Substitutions in a nanobody directed against a DUF192 domain-containing protein

A tryptophan lies at the centre of the site examined here on a DUF192 domain-containing protein, in a loop flanked by arginines, leucines and prolines. The binder was a nanobody, numbered sequentially along its chain rather than by an antibody convention. All structures and binding effects described below were computed, and none was measured in the laboratory.

Target sequence: MDAPPVLPLPQQLPLTAQWCIKPQLCIALEVAQSAEQQRLGLMQRPPLPPLRGMWFPFKNPRPLRFWMLNTLAPLDMIFVLGKTVVAIQPRVPVCPGLPCPSYGPRQLADGVVELAAGEAERLGIRAGDAVKISTVP

Starting nanobody: EVQLVESGGGLVQPGGSLRLSCAASDYIFRTYFFGWYRQAPGKGREFVAAILFDGRTNYADSVKGRFTISRDNSKNTVYLQMNSLRAEDTAVYYCAAHPYHLASDSYWGQGTQVTVSS

Co-folded model of the target and the binder:
Amino acid sequence: MDAPPVLPLPQQLPLTAQWCIKPQLCIALEVAQSAEQQRLGLMQRPPLPPLRGMWFPFKNPRPLRFWMLNTLAPLDMIFVLGKTVVAIQPRVPVCPGLPCPSYGPRQLADGVVELAAGEAERLGIRAGDAVKISTVP
Amino acid sequence: EVQLVESGGGLVQPGGSLRLSCAASDYIFRTYFFGWYRQAPGKGREFVAAILFDGRTNYADSVKGRFTISRDNSKNTVYLQMNSLRAEDTAVYYCAAHPYHLASDSYWGQGTQVTVSS
């Protein structure tokens, strides 16, 4: 009998960035900077609390496609190009098994902010909004 | 550098069997999940089978009961055992390694031809 496969553990990254949508209202962000961190994303994580997210920066604009395999909670995906929201996929459902749908804008994007499902609507985030993500100490 | 290497395609008569192999680098094998896809002439690429790192499998309805996906962790290799082959199984078969979240960073093999002909 083969040894059981070892699943990757869910990642927990430090909150090193924030997106202040108003001067007094900031989303604290884990930053998925490396390719491995971006590959793992929020897989196997419990639902994010309010005002918490994961930021996926990319050096160059590219066609971005994300899916929800091995993800425990639905998410809002906020696609960014430059410093502007270009698309929002709200309340993206989890995927129980392949094949999974993928999500991404038709245009190029250079980043994604993922929040708990419903947070983009609750916070009034819309396509065309400025994205002001800064490093926190 | 080559990340996925498929082999095992060929010509086979209806009712025959073939086993496809997909060898991966250690990093890709340990950290990605794998699927087999196929593309017949003039058609889009379709899902055939997948195996997750924890051993869970999924199959397209058209191949259930005839095809089996498996993995050998000691050889960093994923297999597709194809039994009871039919003419409609004729296609180029692709191995793919998929990340769990960033679908656009999937790796794809070059494909191996499977031809089922009397």
């Amino acid at each position: 009998m083969d040894a059981p496969p070892v699943l990757p553990l869910p990642q927990q990254l430090p909150l090193t960035a924030q997106w202040c949508i108003k001067p007094q209202l900031c989303i604290a962000l884990e930053v998925a900077q490396s390719a491995e961190q971006q590959r793992l994303g929020l897989m196997q994580r419990p639902p994010l609390p309010p005002l918490r997210g994961m930021w996926f920066p990319f050096k160059n604009p590219r066609p971005l496609r994300f899916w929800m395999l091995n993800t425990l909670a639905p998410l809002d995906m906020i696609f960014v190009l430059g410093k502007t929201v270009v698309a929002i996929q709200p309340r993206v459902p989890v995927c129980p098994g392949l094949p999974c749908p993928s999500y991404g804008p038709r245009q190029l994007a250079d980043g994604v902010v993922e929040l708990a499902a419903g947070e983009a609507e609750r916070l009034g985030i819309r396509a065309g909004d400025a994205v002001k993500i800064s490093t926190v100490p | 550098e080559v990340q996925l290497v498929e082999s095992g395609g060929g010509l086979v008569q209806p009712g025959g069997s073939l086993r496809l192999s997909c060898a991966a680098s250690d990093y890709i094998f340990r950290t990605y999940f794998f699927g087999w896809y196929r593309q017949a002439p003039g058609k889009g690429r379709e899902f055939v089978a997948a195996i997750l790192f924890d051993g869970r499998t999924n199959y397209a309805d058209s191949v259930k009961g005839r095809f089996t996906i498996s993995r050998d962790n000691s050889k960093n290799t994923v297999y597709l055992q194809m039994n009871s082959l039919r003419a409609e199984d004729t296609a180029v078969y692709y191995c793919a390694a998929h990340p769990y979240h960033l679908a656009s960073d999937s790796y794809w093999g070059q494909g191996t031809q499977v031809t089922v002909s009397s």

In the starting model, the nanobody's CDR3 ran alongside target R65 to W67, held by backbone hydrogen bonds. CDR1 met target R39 and L69, while CDR2 and framework F47 covered the target's N-terminal segment and its L98 loop. Each round altered the template, meaning the best design so far. All substitutions refer to the nanobody.

1. F33->Y was predicted to destabilize the complex severely. In CDR1, F33 had rested against target L69 and L98, whereas the tyrosine variant could not be placed with confidence. The added hydroxyl probably found neither room nor a polar partner between these leucines.

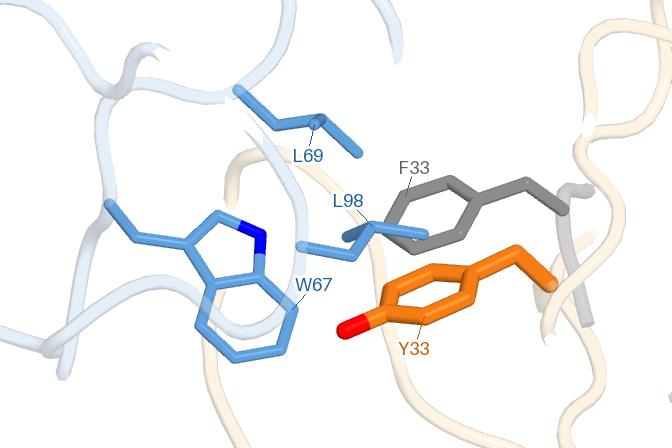
F33->Y beside target W67, L69 and L98, with the old side chain in gray, the new one in orange and target residues in blue. The close-ups each come from a single predicted structure, whose polar contacts are dashed; the text counts only contacts that most of the models share.

2. With S104->A, predicted affinity was much lower. This CDR3 serine had bonded to the backbone of target R65 through both its main chain and its hydroxyl. No reliable binding geometry emerged for alanine, which suggests that the side-chain bond helped secure the loop.

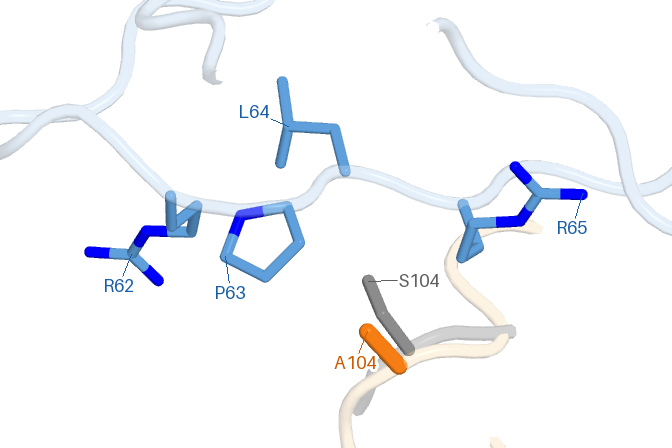
S104->A with target R62, P63, L64 and R65.

3. Y100->R + S104->N underperformed in silico. Y100, in CDR3, had lain against target P8, M43 and N70, with its backbone bonded to W67. Arginine may suit that partly nonpolar surface poorly, and asparagine may not reproduce the serine's geometry, but the variant's placement was uncertain and the two effects could not be separated.

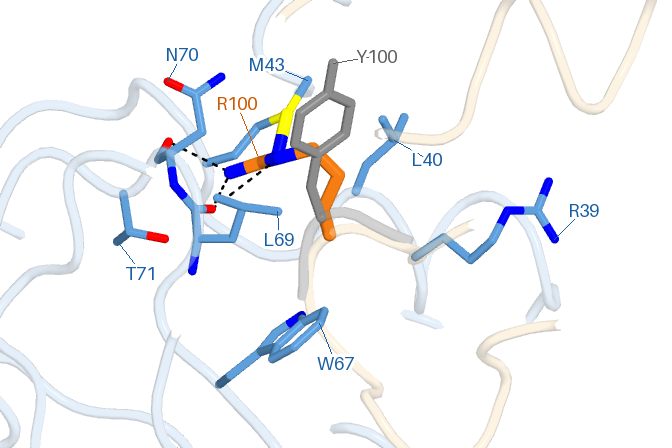
Y100->R near target R39, M43, W67, L69 and N70.

4. L52->K + F53->I left predicted binding essentially unchanged. In CDR2, L52 had only grazed target L69, while lysine formed a hydrogen bond to the backbone of target P96. Isoleucine retained the phenylalanine's contacts with target P5 and L7 and exchanged P8 for V6. The template was kept, and this edge of the site appeared fairly tolerant.

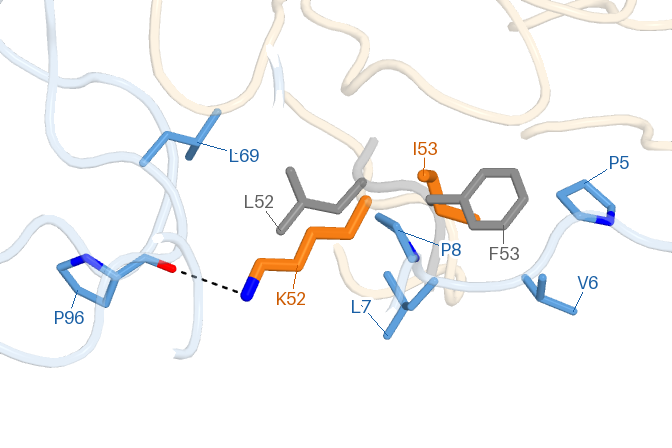
L52->K + F53->I with target P5 to P8, L69 and P96.

5. R56->L reduced predicted binding. The CDR2 arginine had made only marginal contact with target N70, yet the leucine variant lacked a dependable pose. The contacts did not explain this loss.

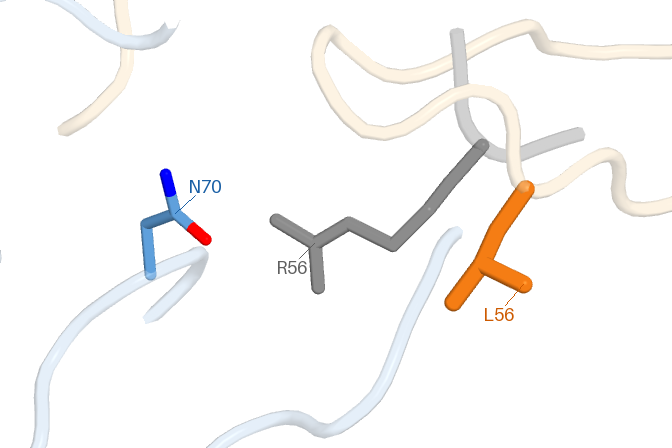
R56->L beside target N70.

6. After Y27->A + A103->G, the modelled interface deteriorated sharply, and no arrangement was trustworthy. Y27, in CDR1, had just brushed target E36 and R39. A103, in CDR3, had paired its backbone with target R65 and packed against R65 and W67. Glycine removes a methyl group and adds flexibility, which could have loosened that pairing, although the loss of the tyrosine may also have contributed.

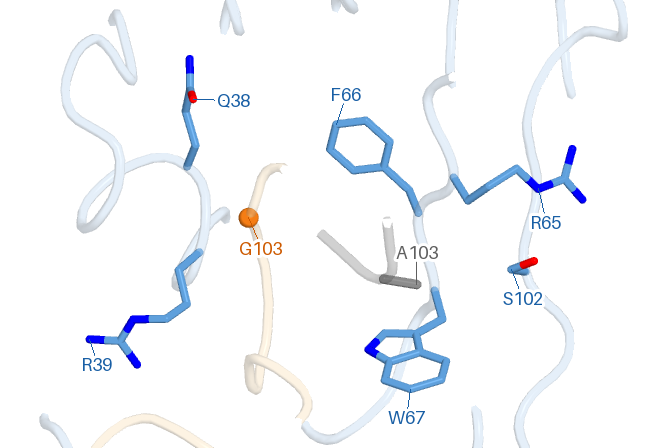
A103->G, with the variant laid onto the earlier design's pose, near target R65, F66 and W67.

7. F53->H was predicted to stabilize the complex, and the variant became the template. Histidine stayed against target L7 and P8 but gave up the contact with P5, while nanobody Y100 gained one with L7. A smaller, more polar ring may suit this edge position, though such modest contact changes did not fully account for the gain.

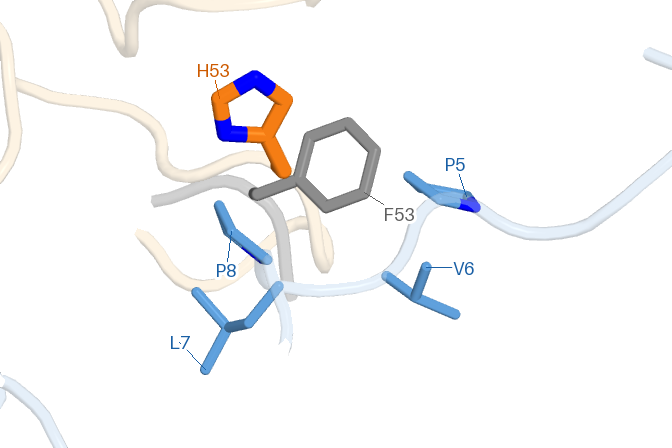
F53->H against target P5, V6, L7 and P8.

8. H101->R + L102->I outperformed the template in silico and replaced it. H101, in CDR3, had hydrogen-bonded to target E114 amid G41, F56 and F66. Arginine formed a salt bridge with E114, packed against target T71 and kept the bonds to the W67 backbone, though not the one to R39. Isoleucine preserved the leucine's contacts with target Q38, F58 and F66. Elsewhere, nanobody T31 engaged target R39, Y32 lost a hydrogen bond to it, and F33 shifted from target W67 and L98 toward L7. The charge pair is a plausible source of the gain, but neither substitution was tested alone.

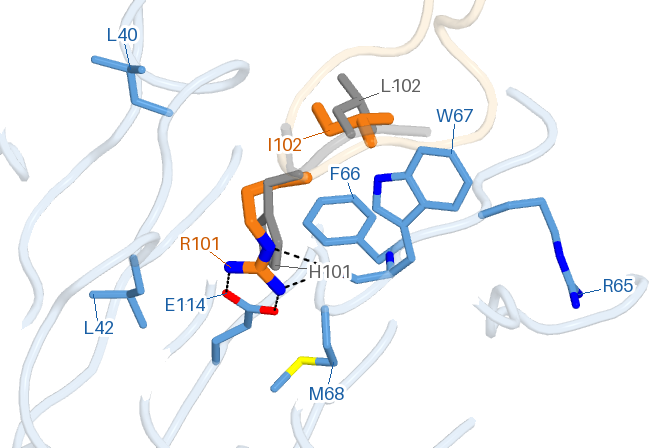
H101->R + L102->I with target L40, F66, W67, M68 and E114.

9. Predicted affinity was lower for T31->R + A103->L. At CDR1 position 31, arginine kept the threonine's backbone bond to target R39 and reached V6, but brought its positive charge close to that of R39. Leucine touched the same target residues as alanine, R65 and W67, while nanobody H98 and Y100 lost their packing against target L98 and R39, respectively. Either repulsion or the extra bulk in CDR3 could have been responsible.

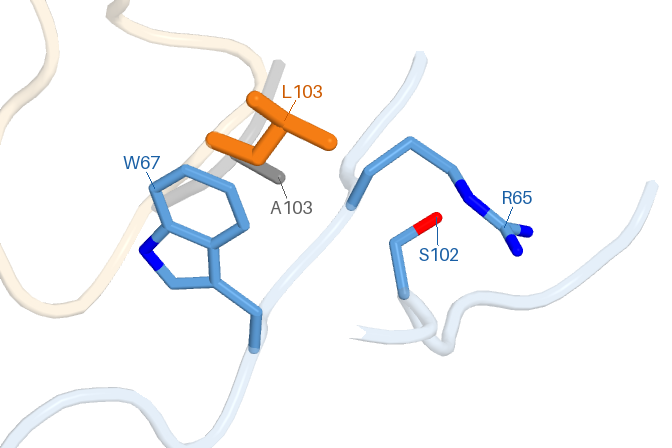
A103->L beside target R65, W67 and S102.

10. N58->Y + S104->H was predicted to destabilize the complex. In CDR2, tyrosine traded the asparagine's hydrogen bond to the target L98 backbone for packing against G97 and L98. Histidine preserved the serine's bonds to target R65 and extended to target F58 and R62. The broader contact may not have repaid the lost hydrogen bond, or the larger side chains may have displaced their neighbours, since nanobody H98 and Y100 both lost contacts.

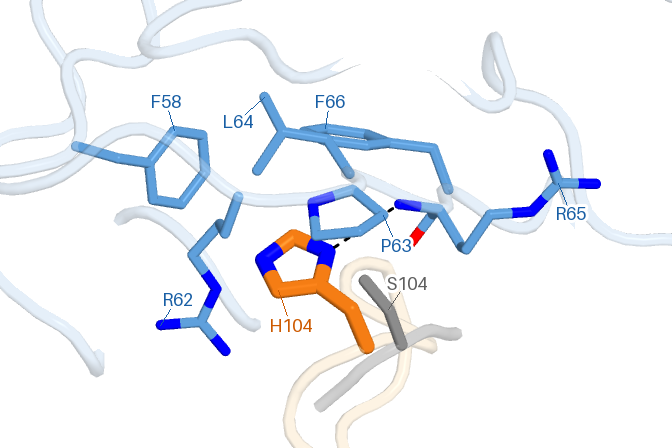
S104->H with target F58, R62, L64, R65 and F66.

11. S104->A + D105->T greatly reduced predicted binding. The pair removed both the hydroxyl that bonded to target R65 and the CDR3 carboxylate that formed a salt bridge with target R62, and the model settled on no credible pose. Because S104->A alone had been very damaging in round 2, the separate cost of losing D105 remained unknown.

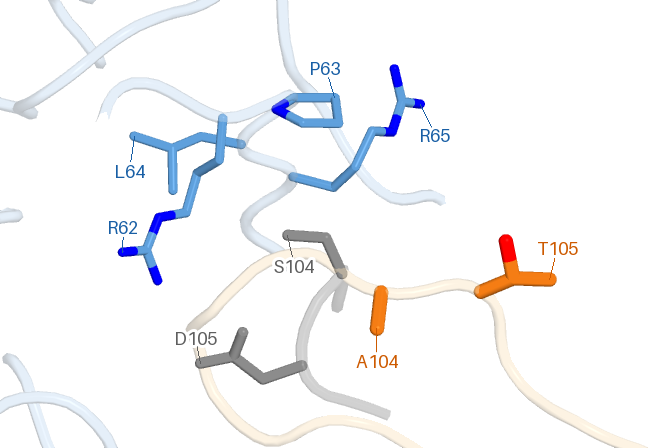
S104->A + D105->T near target R62, P63, L64 and R65.

12. R101->F + S106->I underperformed by a wide margin in silico, leaving the binding geometry unresolved. Phenylalanine can supply neither the arginine's salt bridge to target E114 nor a side-chain bond to the W67 backbone. S106, in CDR3, had scarcely reached target W67, so position 101 seemed the likelier cause.

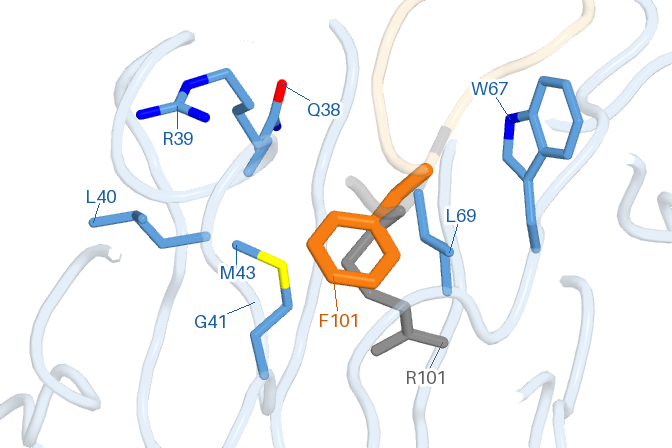
R101->F among target R39, L40, G41, M43 and W67.

13. The modelled interface deteriorated markedly with T31->N + S106->A. Asparagine retained the threonine's contacts with target R39 and added a hydrogen bond, while alanine lost the serine's faint contact with target W67. As in round 9, nanobody H98 parted from target L98 and Y100 from R39. These changes did not readily explain so large a decline.

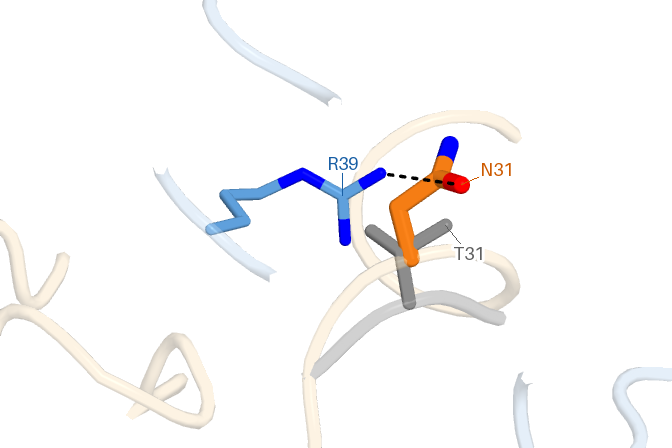
T31->N beside target R39.

14. For N58->L + R101->W, predicted affinity was far lower, and the nanobody had no well-defined position. Leucine could not reproduce the side-chain bond to the target L98 backbone, and the bulky, neutral tryptophan could not form a salt bridge with target E114. The result was consistent with rounds 10 and 12, although it isolated neither position.

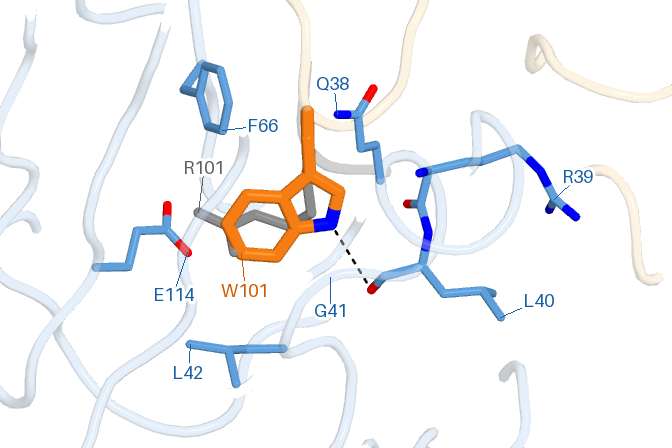
R101->W near target R39, G41, L42, F66 and E114.

15. Y32->F + D54->G made no appreciable difference to predicted binding, so the template stood. In CDR1, phenylalanine lay against target R39 as tyrosine had, suggesting that the ring mattered more than the hydroxyl. In CDR2, the aspartate had only skimmed target P4, P5 and L7, and glycine's new backbone bond to P5 brought no net benefit.

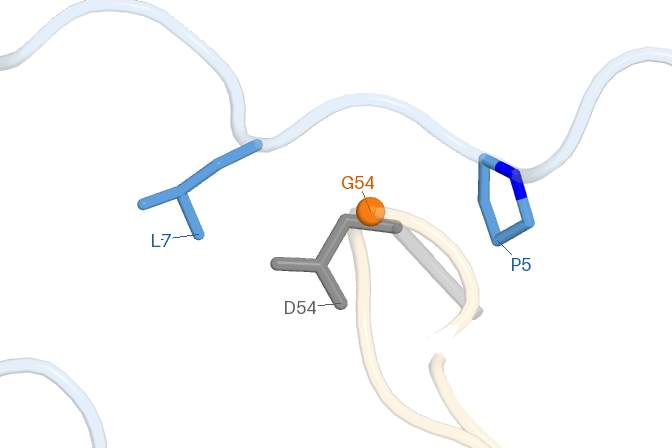
D54->G with target P5 and L7.

16. With T31->R + H53->F, predicted binding was about the same and the template was retained. Arginine again held the backbone bond to target R39 despite their like charges, and phenylalanine, like histidine in this template, packed against target P5 and L7. Unless the substitutions offset each other, the histidine's earlier advantage depended on context, and the loss in round 9 owed more to A103->L than to T31->R.

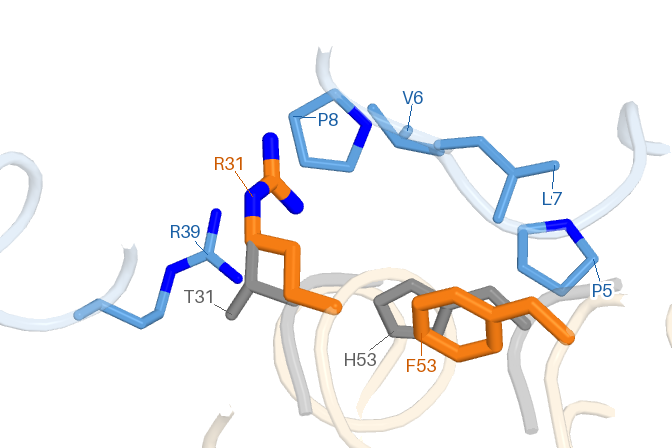
T31->R + H53->F with target P5 to P8 and R39.

17. F33->V + L52->M improved predicted binding and was carried forward. Valine kept the contact with target L69 and exchanged L7 for L98. Methionine packed against target L69 and G97, where leucine had made no persistent contact. Nanobody R56 gained a bond to the target P96 backbone, while Y100 met target L69 and replaced its packing on R39 with a backbone bond. A smaller residue at 33 and a flexible one at 52 may together have fitted the leucine patch more closely, though their contributions were not separated.

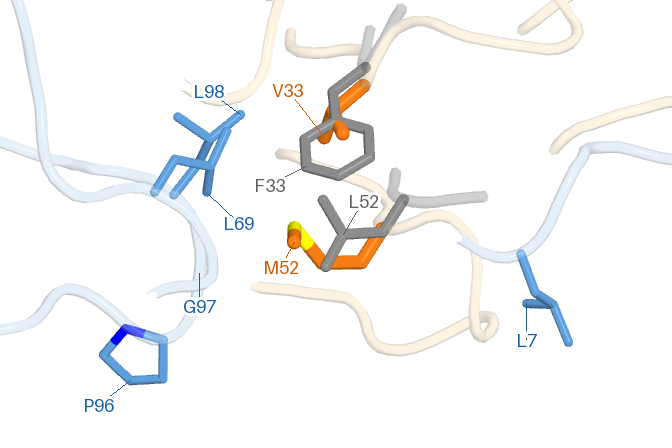
F33->V + L52->M with target L7, L69, P96, G97 and L98.

The design from round 17 was the best overall, combining F33->V + L52->M + F53->H + H101->R + L102->I. Its interface was modelled with confidence, and it greatly outperformed the starting nanobody in silico.

Final nanobody: EVQLVESGGGLVQPGGSLRLSCAASDYIFRTYVFGWYRQAPGKGREFVAAIMHDGRTNYADSVKGRFTISRDNSKNTVYLQMNSLRAEDTAVYYCAAHPYRIASDSYWGQGTQVTVSS

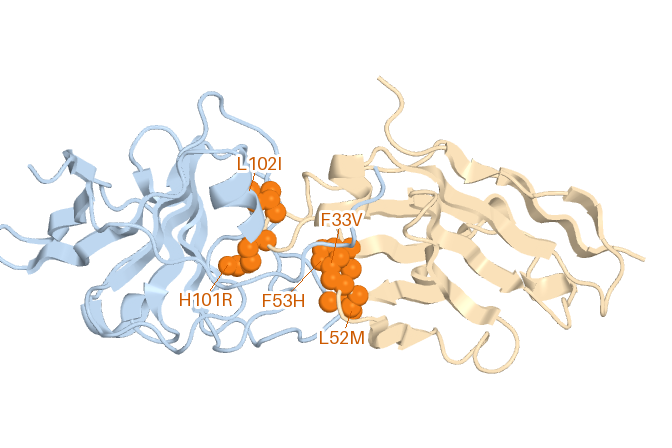
The whole final complex, with the target in pale blue, the nanobody in pale orange and side chains that differ from the start as orange spheres.

Taken together, the predictions favored a CDR3 whose backbone, from position 99 to 104, paired with target R65, W67 and R39. Within it they favored tyrosine at 100 against target P8 and M43, arginine at 101 opposite target E114, a branched aliphatic residue at 102 against target F58 and F66, alanine at 103, and aspartate at 105 beside target R62. Serine at 104 had the most direct support, since removing its hydroxyl alone was very costly.

Around target L69 and L98, the predictions favored nonpolar side chains, best realized as nanobody V33 with M52, alongside R56 and N58 to bond with the backbone of that target loop from P96 to L98. Nanobody positions 32, 53 and 54 appeared more permissive. The changes to avoid on single-substitution evidence were tyrosine at 33, leucine at 56 and alanine at 104. Phenylalanine or tryptophan at 101, glycine or leucine at 103, and replacements of N58 or S106 were also disfavored, although these were seen only in combination.